# Substitutions in a nanobody against an HPF/RaiA family protein

The target is an HPF/RaiA family ribosome-associated protein from Planctomycetaceae: MNIQIIDRHLGIRQHQRNHIDRCLQFAFDRFSTHVNDIDISLADVNGPKGGEDVQCRIRISLHGTGELIVEGKGSTVEAVVAETADRAALAVSRRIDRLRNVQGTSMSGQ

The starting binder is a 113-residue nanobody: DVQLVESGGGLVQPGGSLRLSCAASESISSGYAMAWYRQGPGEQRELVAVIAGLGFPFYADSVKGRFTISRDNAKNMVYLLMSNLRPEDTAVYYCNRGTSEPWGQGTQVTVSS

Predicted complex (target, then binder):
């Protein structure tokens, strides 16, 4: 499972990059056999004026099947990453459950 | 309109402890990140801690190892347990959703001998 952090002129510091990496590891570790790559992109979308001025985009590449893209906005890097990663992990969980149901093998329990 | 009410502040001696609480006036989904911020005299508001809906925490370096953020989703509560308090922790503390702008009035924490 490979994580790439893309800073789009937001000015992410090293401690923030370390936190983002740990946050994504925590959210996706249980899916590590299904997830190939995670790209997270962070950008300033409103400038200094306000509010929800951090855009977060997470792209998850799944082994043997497509990708998922989840986006979020927030006021701070740490808060927006936390929320966006949670939603992305839920989306991955739902995708994996659907694949298991289609294949039928996970319901047999051997 | 969701309102967030901070409480639990007070005057404490250095090395002391306090637990701050954040109560929502309406139901808050467990899917949102919740955060504590603080603002000292003449300073900009700074992020103190974040807790994700799944429970993963973030702490600013200045409070790491001393503060603990937690949430009780059944009660729509977020807590900040502050231990080994220092004069530099003196500030008004604010609770906020990860994507919300309305700030409450905050709760004053004063660390002084």
């Amino acid at each position: 499972m490979n994580i790439q952090i893309i800073d789009r002129h937001l000015g992410i510091r090293q401690h923030q990059r370390n936190h983002i990496d740990r946050c994504l590891q925590f959210a996706f570790d249980r899916f590590s056999t299904h997830v190939n790559d995670i790209d997270i992109s962070l950008a300033d979308v409103n400038g200094p004026k306000g509010g929800e001025d951090v855009q977060c985009r997470i792209r998850i590449s799944l082994h043997g099947t497509g990708e998922l893209i989840v986006e979020g906005k927030g006021s701070t890097v740490e808060a927006v990453v936390a929320e966006t990663a949670d939603r992305a992990a839920l989306a991955v969980s739902r995708r994996i459950d659907r694949l298991r149901n289609v294949q039928g093998t996970s319901m047999s329990g051997q | 309109d969701v309102q967030l009410v901070e409480s639990g502040g007070g005057l404490v001696q250095p090395g002391g402890s306090l637990r701050l609480s954040c109560a929502a006036s309406e139901s808050i989904s467990s899917g949102y990140a919740m955060a504590w911020y603080r603002q000292g005299p003449g300073e900009q508001r700074e992020l103190v801690a974040v807790i994700a809906g799944l429970g993963f925490p973030f702490y600013a370096d200045s409070v790491k190892g001393r503060f603990t953020i937690s949430r009780d989703n059944a009660k729509n509560m977020v807590y900040l347990l502050m231990s080994n308090l220092r004069p530099e922790d003196t500030a008004v503390y604010y609770c906020n959703r990860g994507t919300s702008e309305p700030w409450g009035q905050g709760t004053q924490v004063t660390v002084s001998s």

Numbering runs sequentially along each chain, without an antibody scheme. The site centres on two helical stretches of the target, one bearing His19, Arg22, Cys23 and Phe26, the other placing small Ala79 and Ala82 among acidic Glu78, Glu83 and Asp86.

Every structure and binding outcome here comes from computation rather than experiment. Each variant is built from, and compared with, the incumbent, the best binder so far.

## Tyr32Arg and Phe58Ile

In CDR1, Tyr32 grazes target Glu83; in CDR2, Phe58 rests against target His19 and Glu78. Tyr32Arg with Phe58Ile greatly weakens predicted binding. No reliable pose emerges, so contacts cannot explain the loss.

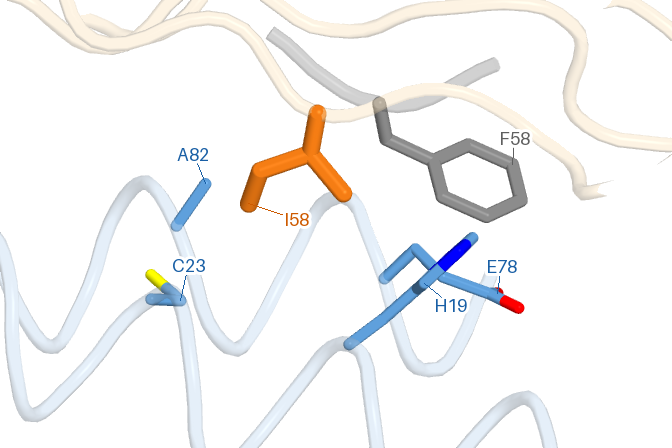
Phe58Ile, with the old side chain gray, the new one orange, and target His19, Cys23, Glu78 and Ala82 blue. These views use one predicted model apiece and draw its polar contacts as dashes; a bond that most other predictions lack is treated as absent in the text.

## Tyr32Pro and Ala33Val

Beside the lightly engaged Tyr32, Ala33 sits against target Ala82 and Glu83. The Tyr32Pro/Ala33Val variant is predicted to bind worse. Its placement is uncertain; proline may distort CDR1, or valine may crowd the helix.

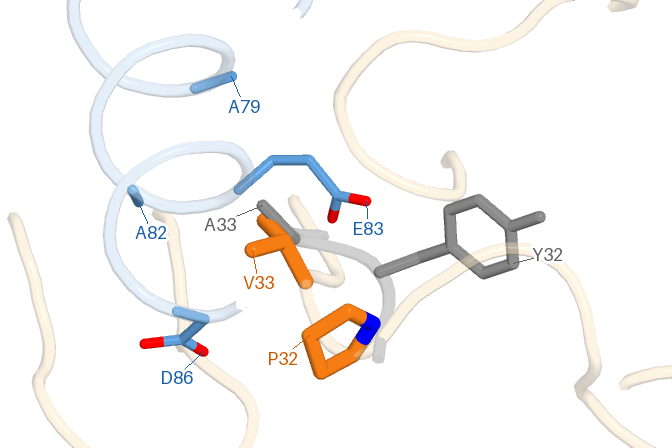
Tyr32Pro and Ala33Val near target Ala79, Ala82, Glu83 and Asp86.

## Ala33Lys and Val50Glu

Ala33 and CDR2's Val50 cover target Ala82 and Ala79, respectively. Computed binding after Ala33Lys and Val50Glu is much weaker. There is no dependable pose, but burying long, charged side chains against alanines is plausibly costly.

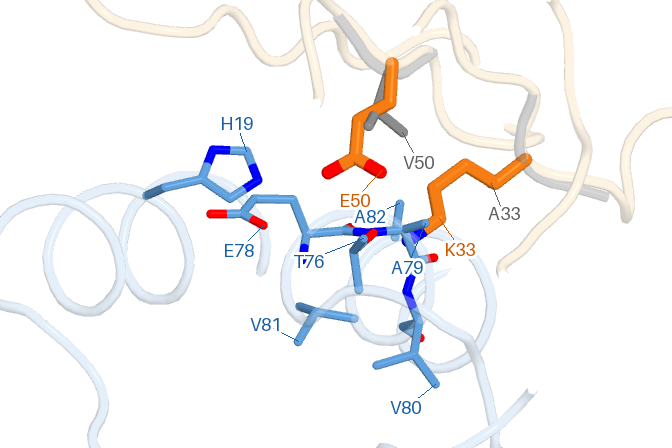
Ala33Lys and Val50Glu laid onto the incumbent's pose, near target Glu78, Ala79 and Ala82.

## Ala52Gly and Glu101Asp

Ala52 in CDR2 contacts target Ala82, while Glu101 in CDR3 brushes target Gly51 and Glu52. Judged against the incumbent, Ala52Gly with Glu101Asp confers little change in predicted binding. Gly52 only skims target Asp86 and Asp101 has no lasting partner, suggesting that the original contacts contribute little.

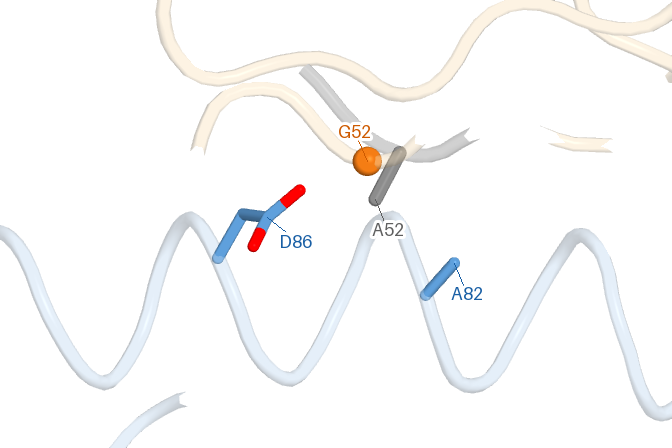
Ala52Gly beside target Ala82 and Asp86.

## Phe56Glu and Phe58Leu

Phe56 in CDR2 spans target His19, Arg22, Cys23 and Phe26, sharing His19 with Phe58. After Phe56Glu and Phe58Leu, the nanobody is expected to bind far more loosely. It cannot be placed reliably. Removing both rings probably sacrifices substantial nonpolar packing, though their shares cannot be separated.

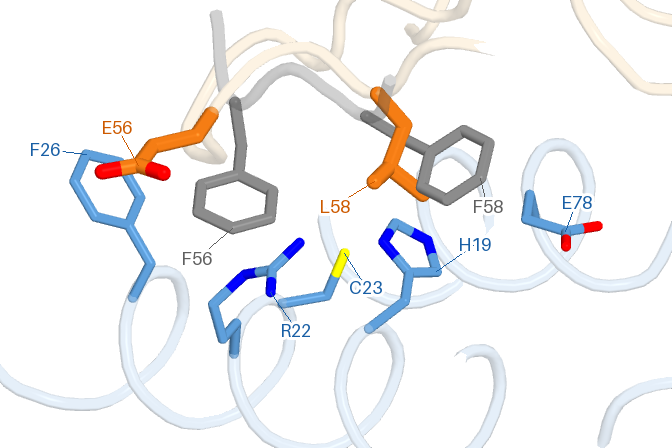
Phe56Glu and Phe58Leu with target His19, Arg22, Cys23, Phe26 and Glu78.

## Phe58Tyr

The starting design is still the incumbent, with Phe58 against target His19 and Glu78. Phe58Tyr strengthens predicted binding and is carried forward. Tyrosine keeps both partners. Its hydroxyl may suit these polar neighbours while the ring preserves packing, although no new hydrogen bond appears.

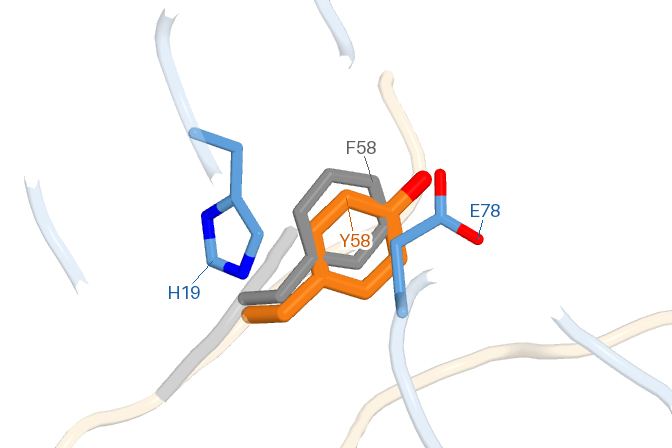
Phe58Tyr beside target His19 and Glu78.

## Leu54Asp and Thr99Trp

Leu54 in CDR2 contacts target Ala27 and makes a backbone hydrogen bond with Asp86. Thr99 in CDR3 lies against target Lys73, Gly74 and Val80 and hydrogen-bonds to Glu83. The Leu54Asp/Thr99Trp variant is predicted to bind far worse. Without a trustworthy pose, repulsion from Asp86 and crowding by tryptophan both remain possible causes.

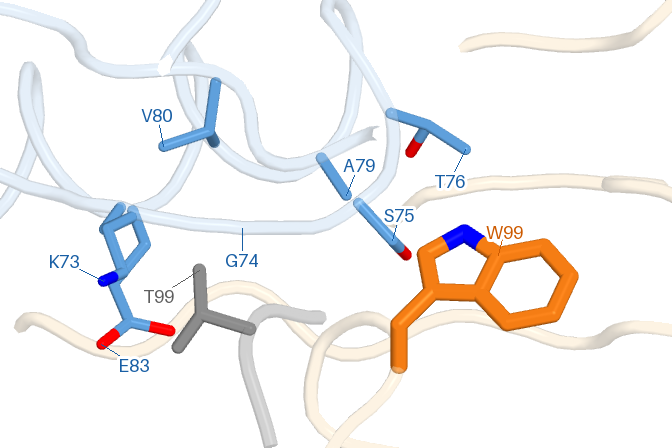
Thr99Trp laid onto the incumbent's pose, near target Lys73, Gly74, Val80 and Glu83.

## Ala52Thr and Gly98Ala

In the incumbent, Ala52 just reaches target Ala82 and Asp86, and CDR3's Gly98 grazes target Ala79 and Glu83. Modelled binding after Ala52Thr and Gly98Ala is stronger, and both are kept.

Thr52 now packs against Ala82, and Ala98 against Ala79. Backbone hydrogen bonds form between Ala33 and target Asp86 and between Thr99 and target Glu83, while Leu54 loses its bond. Modest enlargement may fill gaps over the target's alanines, but neither substitution is tested alone.

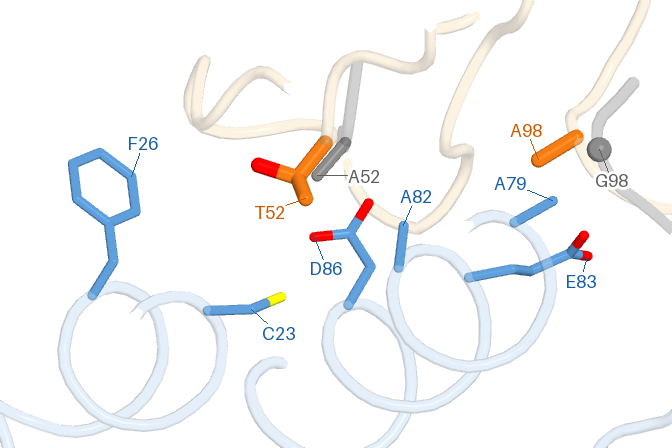
Ala52Thr and Gly98Ala with target Ala79, Ala82, Glu83 and Asp86.

## Thr52Lys and Pro57Ser

Thr52 rests on target Ala82, and CDR2's Pro57 brushes target His19. Against the incumbent, Thr52Lys with Pro57Ser confers sharply diminished predicted binding. The pose is unresolved; lysine may be too long for a space that accepts glycine, alanine and threonine.

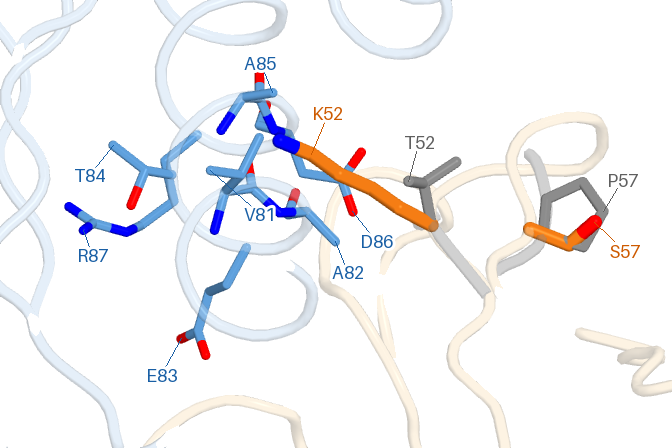
Thr52Lys and Pro57Ser laid onto the incumbent's pose, near target Ala82, Glu83 and Asp86.

## Gly53Ser and Pro57Thr

Gly53 in CDR2 makes a backbone hydrogen bond with target Asp86, while Pro57 skims target His19. After Gly53Ser and Pro57Thr, the nanobody is expected to bind tighter and becomes the incumbent.

Ser53 adds a side-chain hydrogen bond to Asp86, and Thr57 makes a backbone bond with target Arg22. Thr52 now packs against Asp86 and Leu54 regains its bond there, though Ala33 and Ala98 lose contacts. A hydroxyl suits a carboxylate, and replacing proline frees the backbone, so either substitution could contribute.

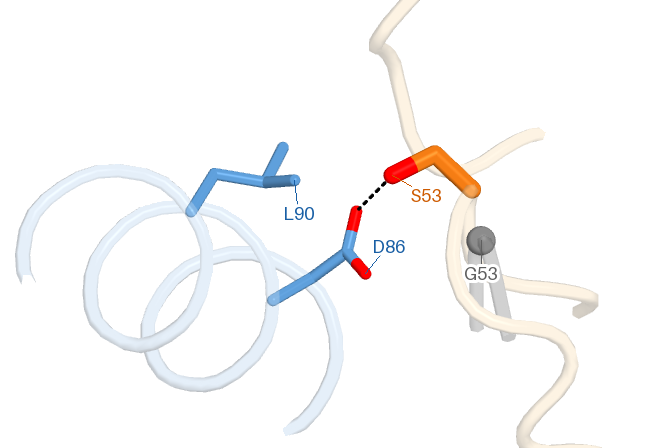
Gly53Ser near target Asp86 and Leu90.

## Tyr32Lys and Leu54Phe

Tyr32 now grazes target Asp86; Leu54 bonds to that residue and leans on target Leu90. Tyr32Lys with Leu54Phe leaves predicted binding essentially unchanged, so the incumbent stays.

Lys32 remains marginal. Phe54 meets target Phe26, Ala27, Ala85 and Asp86, and CDR1 gains backbone bonds to Asp86, but positions 54 and 57 lose their hydrogen bonds. Gains and losses may cancel.

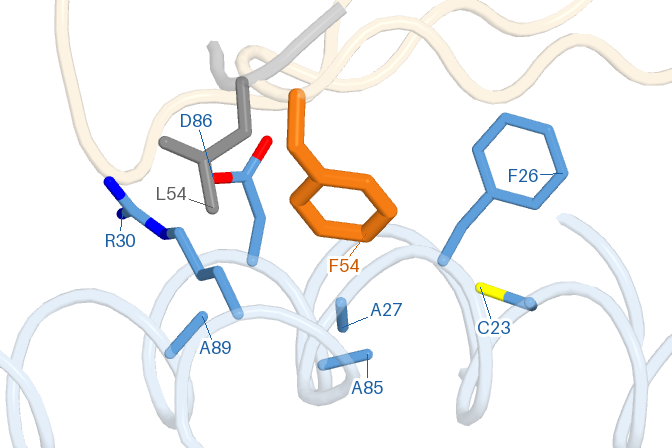
Leu54Phe with target Phe26, Ala27, Ala85 and Asp86.

## Tyr58Leu

Tyr58 lies against target His19 and Glu78. The Tyr58Leu variant is predicted to bind worse. Leucine keeps only Glu78, and binder Leu47, Val50 and Phe56 lose contacts with the target's alanines. The flat ring may therefore help seat the surrounding surface.

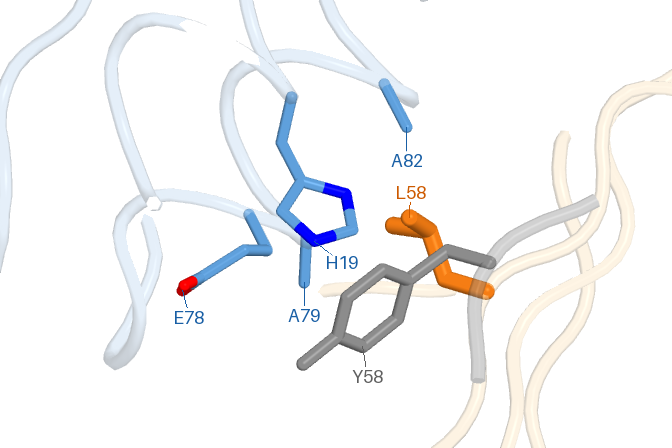
Tyr58Leu with target His19, Glu78, Ala79 and Ala82.

## Tyr32Lys and Glu101Gly

Tyr32 brushes target Asp86, and Glu101 has no stable partner. Computed binding after Tyr32Lys and Glu101Gly is about the same. Both positions stay peripheral, which may explain their tolerance. Target Glu83 gains a salt bridge with binder Arg97 and a backbone bond with Ala33, without evident benefit.

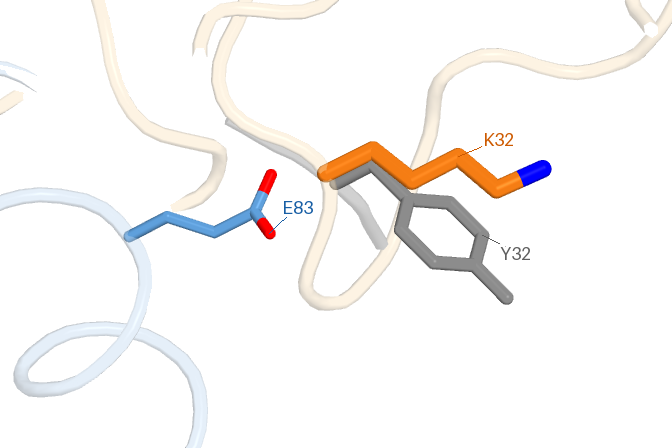
Tyr32Lys with target Glu83.

## Tyr32Lys

Here only Tyr32, lightly touching target Asp86, is replaced. Relative to the incumbent, Tyr32Lys confers no clear change in predicted binding. The same two bonds to target Glu83 appear, so they do not require Glu101Gly. Lysine merely skims Glu83 and Asp86, perhaps too loosely for its opposite charge to help.

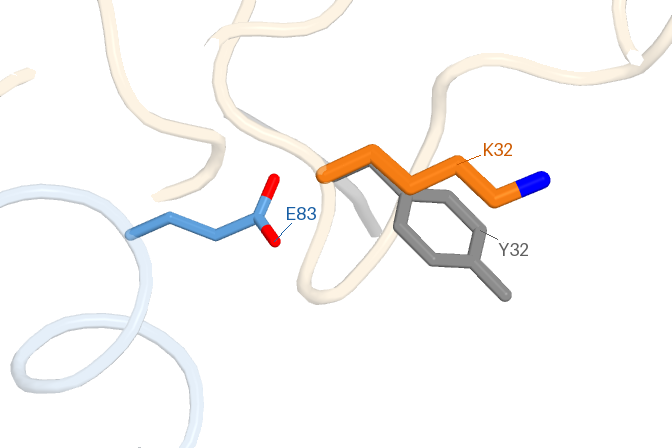
Tyr32Lys alone, with target Glu83.

## Gly55Glu and Tyr58Ile

Gly55 in CDR2 grazes target Phe26, while Tyr58 covers target His19 and Glu78. After Gly55Glu and Tyr58Ile, the nanobody is expected to bind much more loosely.

Glu55 finds no lasting partner. Ile58 contacts target His19, Cys23 and Ala82 but gives up Glu78, and binder Val50 and Phe56 lose packing. Ring loss probably hurts again, and the loop may also need glycine's flexibility.

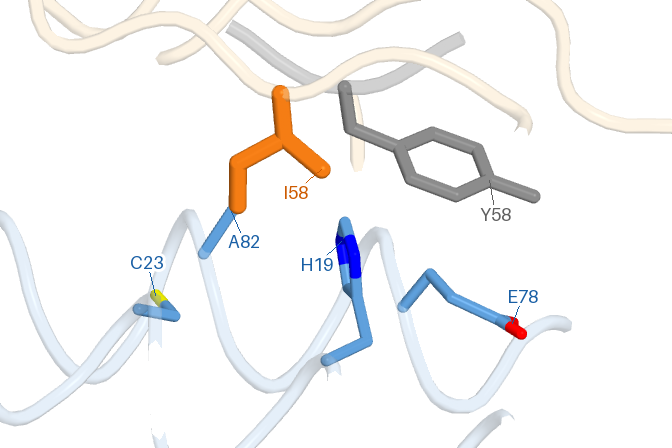
Tyr58Ile with target His19, Cys23, Glu78 and Ala82.

## Leu54Phe and Ser100Gly

Leu54 engages target Asp86 and Leu90; Ser100 in CDR3 makes no persistent contact. Leu54Phe with Ser100Gly weakens predicted binding.

Phe54 meets target Phe26, Ala27, Asp86 and Ala89, and positions 54 and 57 again lose their hydrogen bonds. Because Leu54Phe is tolerated alongside Tyr32Lys, glycine loosening CDR3 is a plausible but unproven cause.

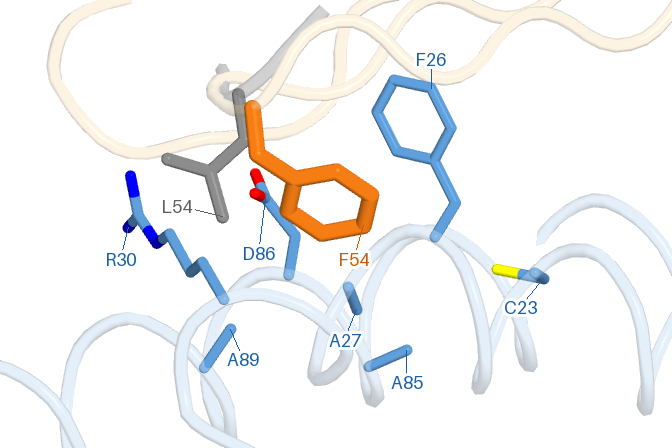
Leu54Phe with target Phe26, Ala27, Asp86 and Ala89.

## Ser30Gly and Tyr32Lys

In CDR1, Ser30 lacks a steady partner and Tyr32 just reaches target Asp86. The Ser30Gly/Tyr32Lys variant is predicted to bind about as well. Gly30 brushes target Leu90, Lys32 stays marginal, and binder Arg97 again pairs with target Glu83. Both substituted positions seem too peripheral to matter much.

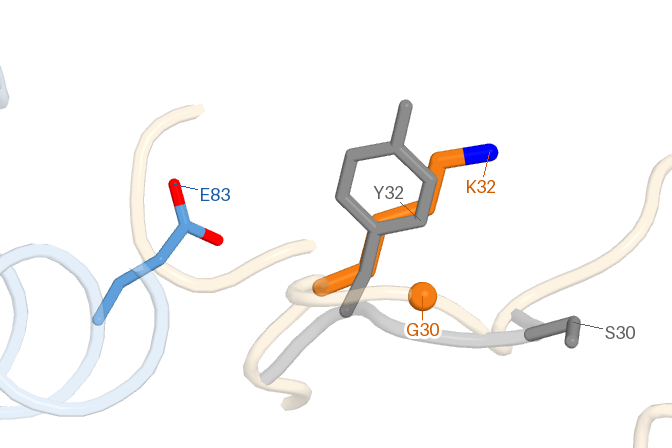
Ser30Gly and Tyr32Lys with target Glu83.

## Tyr32Phe

This substitution removes the hydroxyl from Tyr32, which grazes target Asp86. Modelled binding after Tyr32Phe is roughly the same. Phe32 has no consistent contact, suggesting that the hydroxyl is dispensable.

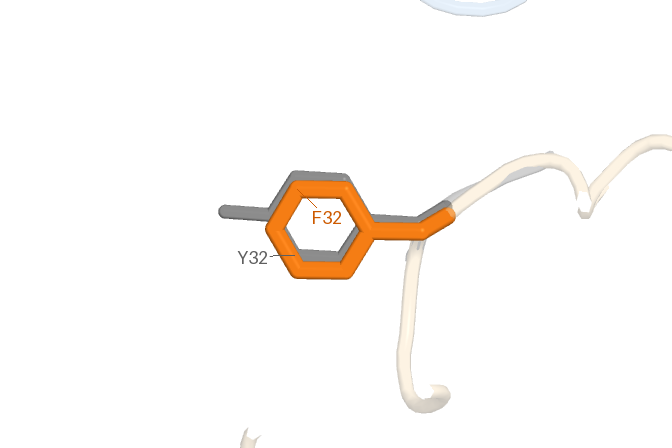
Tyr32Phe, with no target residue close enough to draw.

## Leu54Val

Leu54 combines packing against target Leu90 with a backbone bond to target Asp86. Judged against the incumbent, Leu54Val confers diminished predicted binding. Val54 loses both and contacts target Phe26 instead. Being shorter, valine probably cannot compensate with the broad packing that phenylalanine offers.

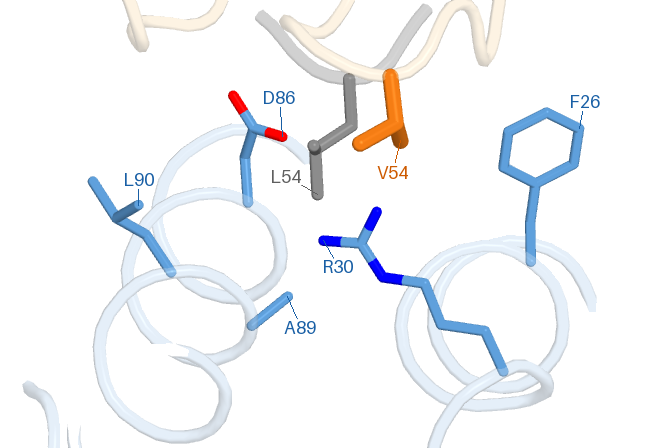
Leu54Val with target Phe26, Asp86 and Leu90.

## The resulting design

The best design carries Ala52Thr, Gly53Ser, Pro57Thr, Phe58Tyr and Gly98Ala. It is predicted to bind far better than the start, with a confidently modelled interface.

Its sequence is: DVQLVESGGGLVQPGGSLRLSCAASESISSGYAMAWYRQGPGEQRELVAVITSLGFTYYADSVKGRFTISRDNAKNMVYLLMSNLRPEDTAVYYCNRATSEPWGQGTQVTVSS

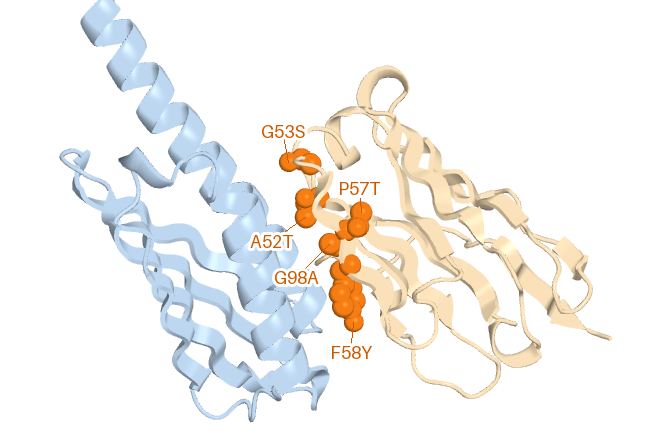
The final complex, with the target pale blue, the binder pale orange and the substituted side chains as orange spheres.

## What this target wants from a binder

The predictions favor an interface carried by CDR2. Two aromatic residues provide packing: Phe56 across target His19, Arg22, Cys23, Phe26 and Ala82, and Tyr58 against target His19 and Glu78. The small hydroxyl-bearing Thr52 and Ser53 hydrogen-bond to target Asp86, joined by the backbone of Leu54, whose side chain reaches target Leu90. Thr57 adds a backbone bond with target Arg22.

Around this core, the favored design uses small or medium, uncharged side chains: Ala33, Leu47, Val50 and Thr99 cover target Ala79, Val80 and Glu83, with Ala98 nearby. Binder positions 30, 32 and 101 tolerate some changes without predicted gain.

The predictions argue against aliphatic residues at binder position 58 and valine at 54. On the less direct evidence of paired substitutions, they also discourage charges at 33, 50, 52 and 54 to 56, proline at 32, tryptophan at 99 and glycine at 100.